Researcher: The target is the regulatory protein RecX from Aeromonas.

Target sequence: MSENSEKTLTDALNFAMRSLASKESGERELASRLSRSGFDEALCAEVVARCKASGWVDDTRYAAMLVRSLSRRHYGPQKVRFELRRKGLSDSDITAALTCEEPDWFELAADWLARKSKLSELTDAKGRAKLLRSLLGRGFTQEQARYALAQCLSRDTDA

Starting nanobody: EVQLVESGGRLVRTGGSLRLSCAASGFTVSSSNMGWFRQAPGKEREVVAAISAKDGFPWHADFVKGRFTISRDNAKNTVYLQMNSLKPEDTAVYYCAANSPGGGLSGMEYWGQGTQVTVSS

Here is the predicted structure of the unmutated complex.
Amino acid sequence: MSENSEKTLTDALNFAMRSLASKESGERELASRLSRSGFDEALCAEVVARCKASGWVDDTRYAAMLVRSLSRRHYGPQKVRFELRRKGLSDSDITAALTCEEPDWFELAADWLARKSKLSELTDAKGRAKLLRSLLGRGFTQEQARYALAQCLSRDTDA
Amino acid sequence: EVQLVESGGRLVRTGGSLRLSCAASGFTVSSSNMGWFRQAPGKEREVVAAISAKDGFPWHADFVKGRFTISRDNAKNTVYLQMNSLKPEDTAVYYCAANSPGGGLSGMEYWGQGTQVTVSS
Repeated sequence: MSENSEKTLTDALNFAMRSLASKESGERELASRLSRSGFDEALCAEVVARCKASGWVDDTRYAAMLVRSLSRRHYGPQKVRFELRRKGLSDSDITAALTCEEPDWFELAADWLARKSKLSELTDAKGRAKLLRSLLGRGFTQEQARYALAQCLSRDTDA
Repeated sequence: EVQLVESGGRLVRTGGSLRLSCAASGFTVSSSNMGWFRQAPGKEREVVAAISAKDGFPWHADFVKGRFTISRDNAKNTVYLQMNSLKPEDTAVYYCAANSPGGGLSGMEYWGQGTQVTVSS
């Protein structure tokens, strides 16, 4: 029985296609799934290359999907970049996805803060400092976090 | 406007053959990754076969390999599923699906209404 036979390649391709049909992934993640299932490195590389050539796996598409998903959950740009890098996406793919999707980070920060904060926190200096740290922890820039605080305070004082 | 219209599903006997058609409009079938999916009562929808936009490379799930064949007729803008040696477990609603150019197999953007295939003993 040949370890590199056509039957072995067919098995790996079938595994990859079932995986991709169930859940979108990037090239690195697909290779990892194949490796954990017992396919050798050369076979993993061959299958990923075939899937890429046919369009079944696509890092550009995957990056765009992740940016949309994470921004809808109100994460800031620093967190989004970190998560995409962790998935094995290149900096060029990440930058392209952020440029294409163009999330409104300032409004996302303000929207998140509006759901999380109380007026007593917004009007207290210690409360504002804590909320600022929380926004930074979600990956917003300092400028975006300060915008969110100003927006939510202005909105509450007009009421 | 993208539309997918399946046809050809019906009742057949075990061992019989059937050809499903998926007529596409609003896009060219060679520009999109396309697939056939099925869902039996009480089961999750599963991919049966797929055909790549880029190179026309067909793929078939193991449970139908050797029995089902996906094909594409660019002139008729139609994708087919030839189903041979049908078994009762092939009974399901069969869906044709397509994605935008560059899209993958999961999260197919466009779906037909489905066509019922019933395989009797």

Modeller: All structures and binding outcomes here are computed predictions, not measurements.

Researcher: Numbering sequentially along each chain, does the binder hold on more or less avidly after M34→Y/D55→T/W59→H/G103→W?

Modeller: Far less avidly, the prediction suggests. Binder W59 originally lies against target L13, N14, M17 and R18, and binder D55 hydrogen-bonds to target S54; the other two hardly reach RecX. The variant has no reliable pose, so no single swap can be blamed.

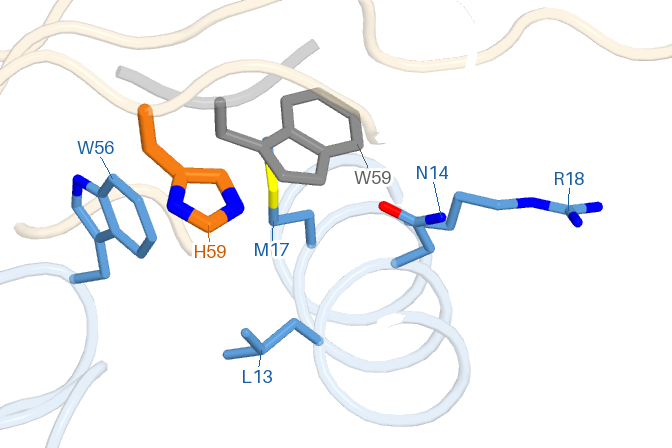
W59→H near target L13, N14, M17 and R18, with the old side chain gray, the new orange and target residues blue. The close-ups each come from a single predicted structure, whose polar contacts are dashed; only those that persist from model to model count as bonds in the text.

Researcher: Is N33→F/I51→F/S52→T/S106→R a stronger binder than the working design?

Modeller: No, it is predicted to be much weaker. Beforehand, binder N33 and S52 rest against target W56, which I51 grazes, while binder S106 hydrogen-bonds to the target backbone at L20 and E24. Larger residues may crowd these spots, but the variant's placement is uncertain.

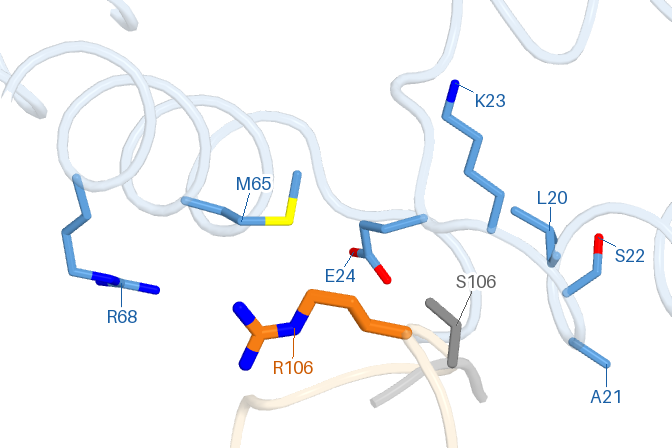
S106→R beside target L20 through E24.

Researcher: What does F57→W do to target engagement?

Modeller: Stronger engagement is predicted, making this the working design. In CDR2, phenylalanine contacts only target L13, whereas tryptophan also reaches S54 and W56. The broader ring probably buries more surface, outweighing a lost hydrogen bond from binder S52 to the target S54 backbone.

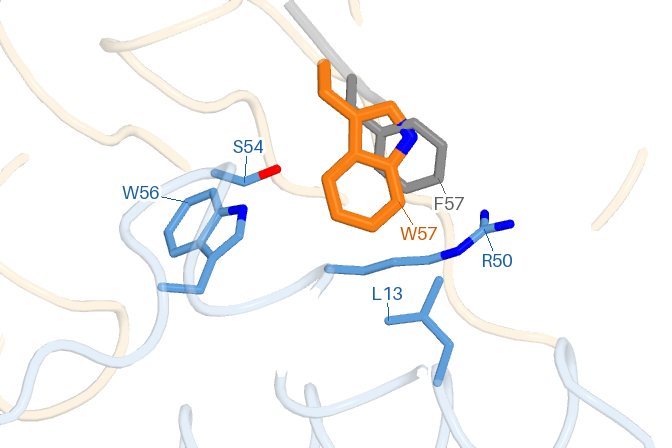
F57→W with target L13, R50, S54 and W56.

Researcher: After G103→E, is binding more or less avid?

Modeller: Less avid, by prediction. This CDR3 glycine only brushes target G55 and R61, while glutamate forms a salt bridge with target R68. However, binder G102 loses its backbone hydrogen bond to target R61, and binder L105 leaves target M17. The new charge pair may not repay the disturbed loop packing.

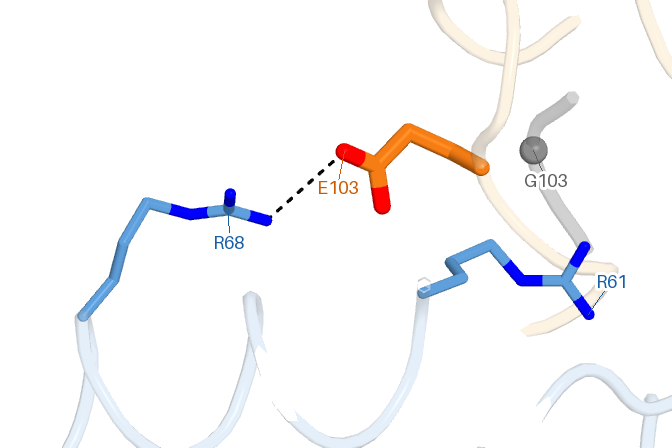
G103→E with target R61 and R68.

Researcher: Does I51→W/S52→N bind more strongly than the working design?

Modeller: No, it is modelled as weaker. Binder position 51 skims target W56 either way. Binder N52 keeps serine's contacts with target S54 and W56 and adds a hydrogen bond to the S54 backbone, so the contacts don't explain the decline.

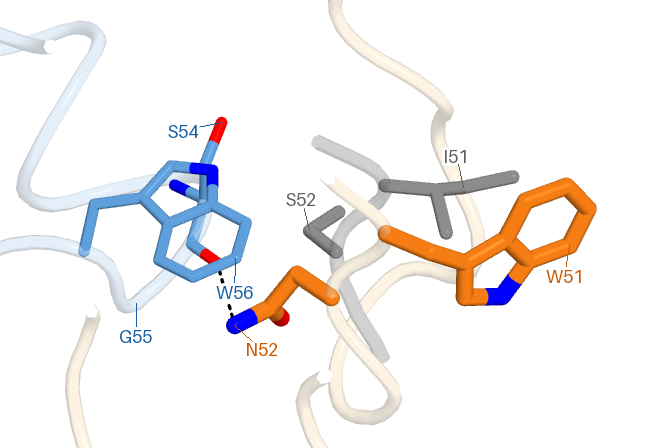
I51→W/S52→N beside target S54, G55 and W56.

Researcher: What follows for engagement from T28→S?

Modeller: No real change is expected. Neither side chain at this CDR1 position makes lasting contact with RecX, and the working design keeps threonine.

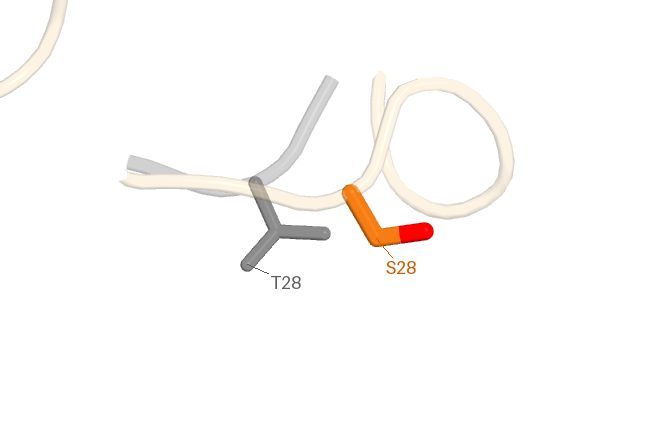
T28→S, with no target residue near enough to draw.

Researcher: Is binding more or less avid with W59→I/S106→T?

Modeller: Less avid, as modelled. Binder position 59 keeps target M17 but trades N14 for W56. Binder T106 still hydrogen-bonds to target E24, but lacks serine's backbone bond to target L20. Its branched side chain may fit this stretch poorly, though neither swap is isolated.

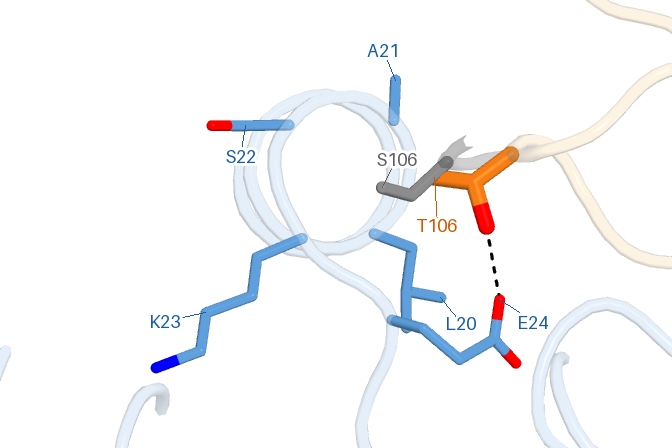
S106→T alongside target L20 through E24.

Researcher: Is S52→E/G102→E/L105→K/S106→D a stronger binder?

Modeller: No, far weaker in the prediction, with no dependable pose. All four swaps put charges at contact positions. Binder L105 had nestled among target M17, L20, A21 and W56, a nonpolar patch where burying lysine would plausibly be costly, but any of the four could contribute.

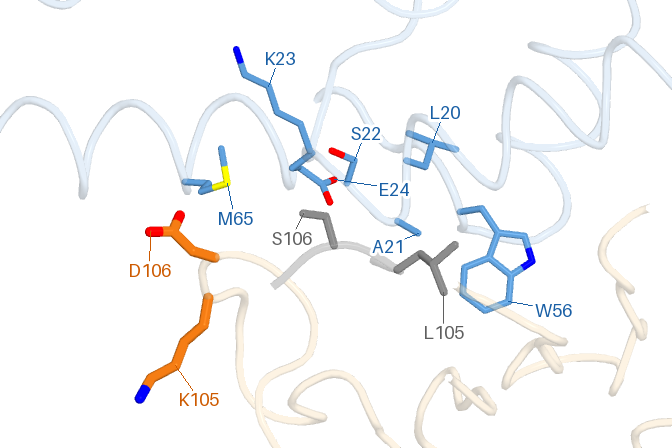
L105→K/S106→D laid onto the earlier pose, near target L20 through E24 and W56.

Researcher: How does N33→M/D55→I/W59→Y/S106→D affect engagement?

Modeller: Much weaker engagement is predicted. In the working design, these binder positions meet target W56, S54, M17 and L20, respectively. Isoleucine cannot reproduce aspartate's side-chain hydrogen bond, and binder D106 might repel target E24, but without a trustworthy pose these remain guesses.

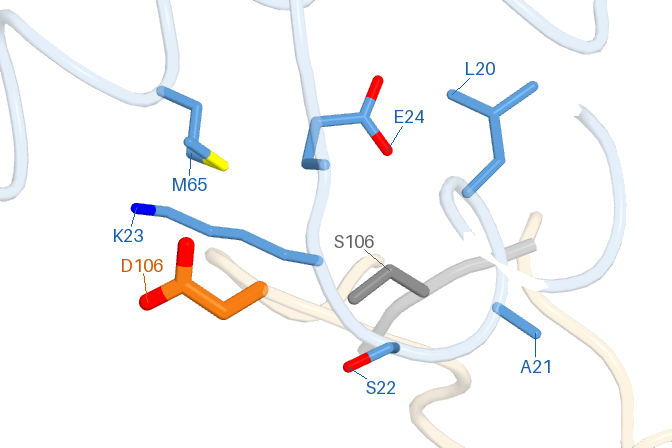
S106→D laid onto the earlier pose, near target L20 through E24.

Researcher: After I51→F/S52→M, does the nanobody bind more or less avidly?

Modeller: Less avidly, according to the prediction. Binder I51 hardly touches RecX, while S52 sits against target S54 and W56. Methionine may be too long there, although the new contacts cannot be assigned confidently.

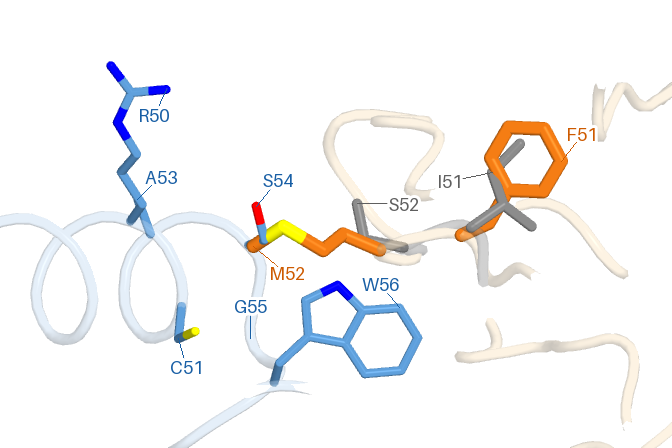
I51→F/S52→M laid onto the earlier pose, near target S54, G55 and W56.

Researcher: Is I51→W/W59→V stronger than the working design?

Modeller: No, it is computed as equivalent and isn't kept. Binder V59 gives up target N14 but contacts L13, M17 and W56, and binder V47 and A50 also reach M17. That may offset losses, including binder D55's hydrogen bond to target S54. Binder W51 remains peripheral, and its tolerance here hints that position 52 caused the trouble in I51→W/S52→N.

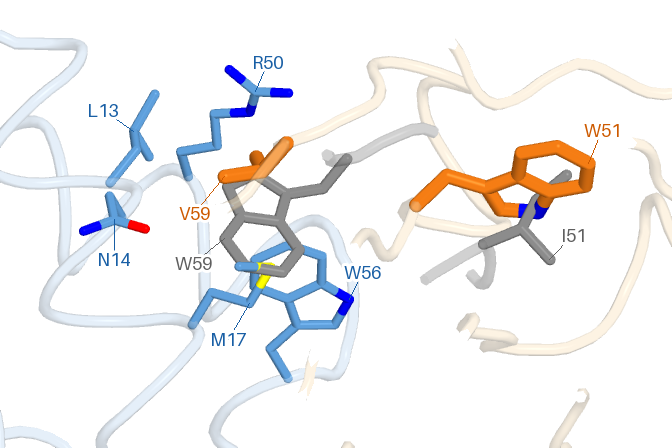
I51→W/W59→V with target L13, N14, M17 and W56.

Researcher: Predict the consequence of G102→S/G103→E for engagement.

Modeller: Much stronger engagement is expected, and this becomes the working design. Both new residues merely brush RecX, and position 102 loses its backbone bond to target R61. Elsewhere, binder S52 regains its bond to the target S54 backbone, binder D55 settles against S54, and binder W57 reaches target M17.

Since G103→E alone fares worse, serine makes the difference alongside glutamate, though its effect alone is unknown. Replacing both flexible glycines may steady CDR3 and help seat CDR2.

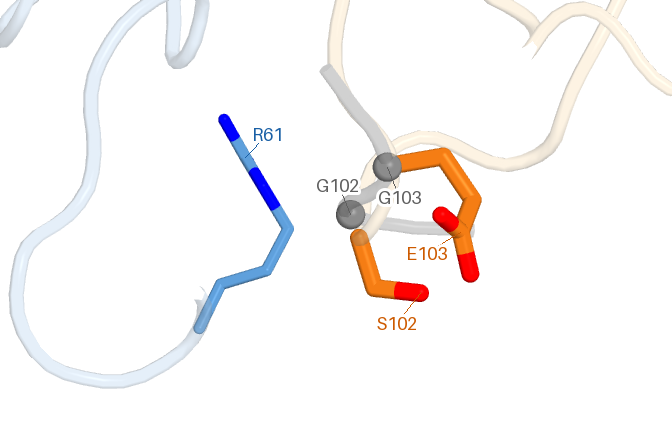
G102→S/G103→E near target R61.

Researcher: With N33→W/I51→L/K54→I/S106→Y, is binding more or less avid?

Modeller: Far less avid, as predicted. Binder W33 adds contact with target G55, and positions 51 and 54 keep their partners. But binder Y106 lacks serine's contact with target A21 and backbone bond to L20, while binder W57 and L105 both leave target M17. Added bulk may unseat the interface, with no single swap clearly responsible.

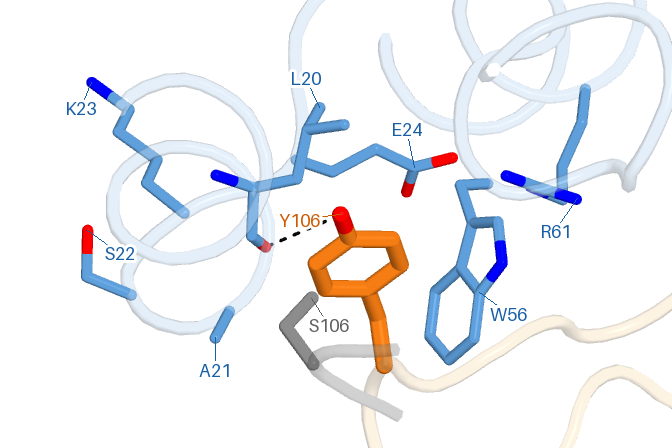
S106→Y with target L20 through E24, W56 and R61.

Researcher: Is S31→T/K54→R/P58→A/G107→S a stronger binder?

Modeller: Yes, it is predicted to be stronger, and all four swaps carry forward. Binder K54 contacts only target S54; arginine adds target G55 and a salt bridge with D58, despite the nearby positive charge of target R61. The other three positions make no steady contact, so arginine is the likeliest contributor, though it isn't isolated.

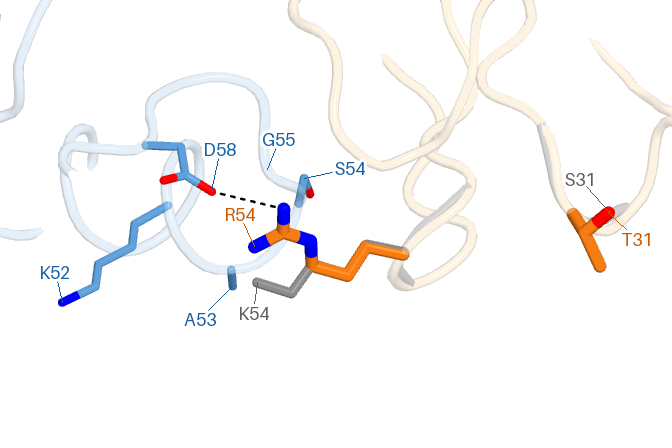
S31→T/K54→R with target S54, G55 and D58.

Researcher: What does S102→T mean for engagement?

Modeller: Essentially no change is predicted, so serine stays. Binder S102 only grazes target R61, while threonine restores the backbone hydrogen bond to it. That bond apparently counts for little.

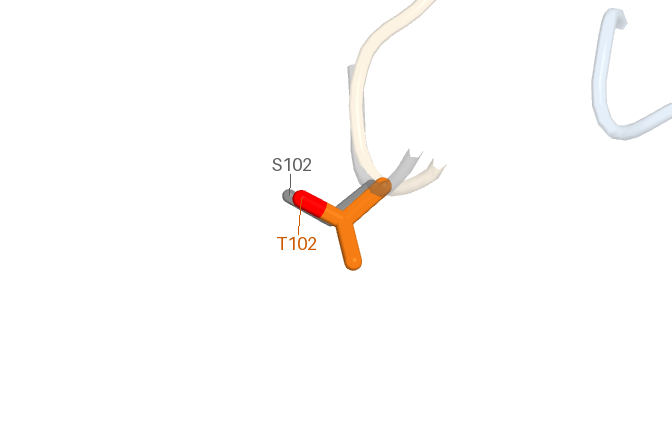
S102→T, with no target residue drawn.

Researcher: Which design is best overall?

Modeller: The one carrying S31→T/K54→R/F57→W/P58→A/G102→S/G103→E/G107→S. It is predicted to bind far better than the start, with a confidently modelled interface.

Final sequence: EVQLVESGGRLVRTGGSLRLSCAASGFTVSTSNMGWFRQAPGKEREVVAAISARDGWAWHADFVKGRFTISRDNAKNTVYLQMNSLKPEDTAVYYCAANSPSEGLSSMEYWGQGTQVTVSS

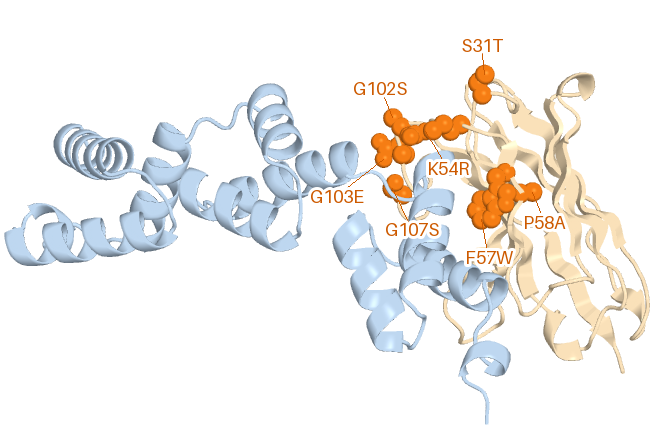
The final complex, with the target pale blue, the binder pale orange and side chains differing from the start as orange spheres.

Researcher: What does this target want from a binder?

Modeller: The predictions favor nonpolar cover over target L13, M17, A21 and W56, supplied by a broad aromatic ring at binder 57, leucine at 105 and a hydrophobic residue at 59, where valine is tolerated in one combination.

Around that patch, they favor small serines at binder 52 and 106, bonded to the target backbone. Charges suit the edges, with binder R54, D55 and framework E46 pairing with target D58, R50 and R18, respectively. In CDR3, S102 and E103 are favored together.

They argue against E103 with glycine still at 102 and, on evidence from combined swaps only, against larger residues at binder 33, 52 or 106 or a charge at 105. An extra hydrogen bond or salt bridge does not by itself ensure stronger predicted binding.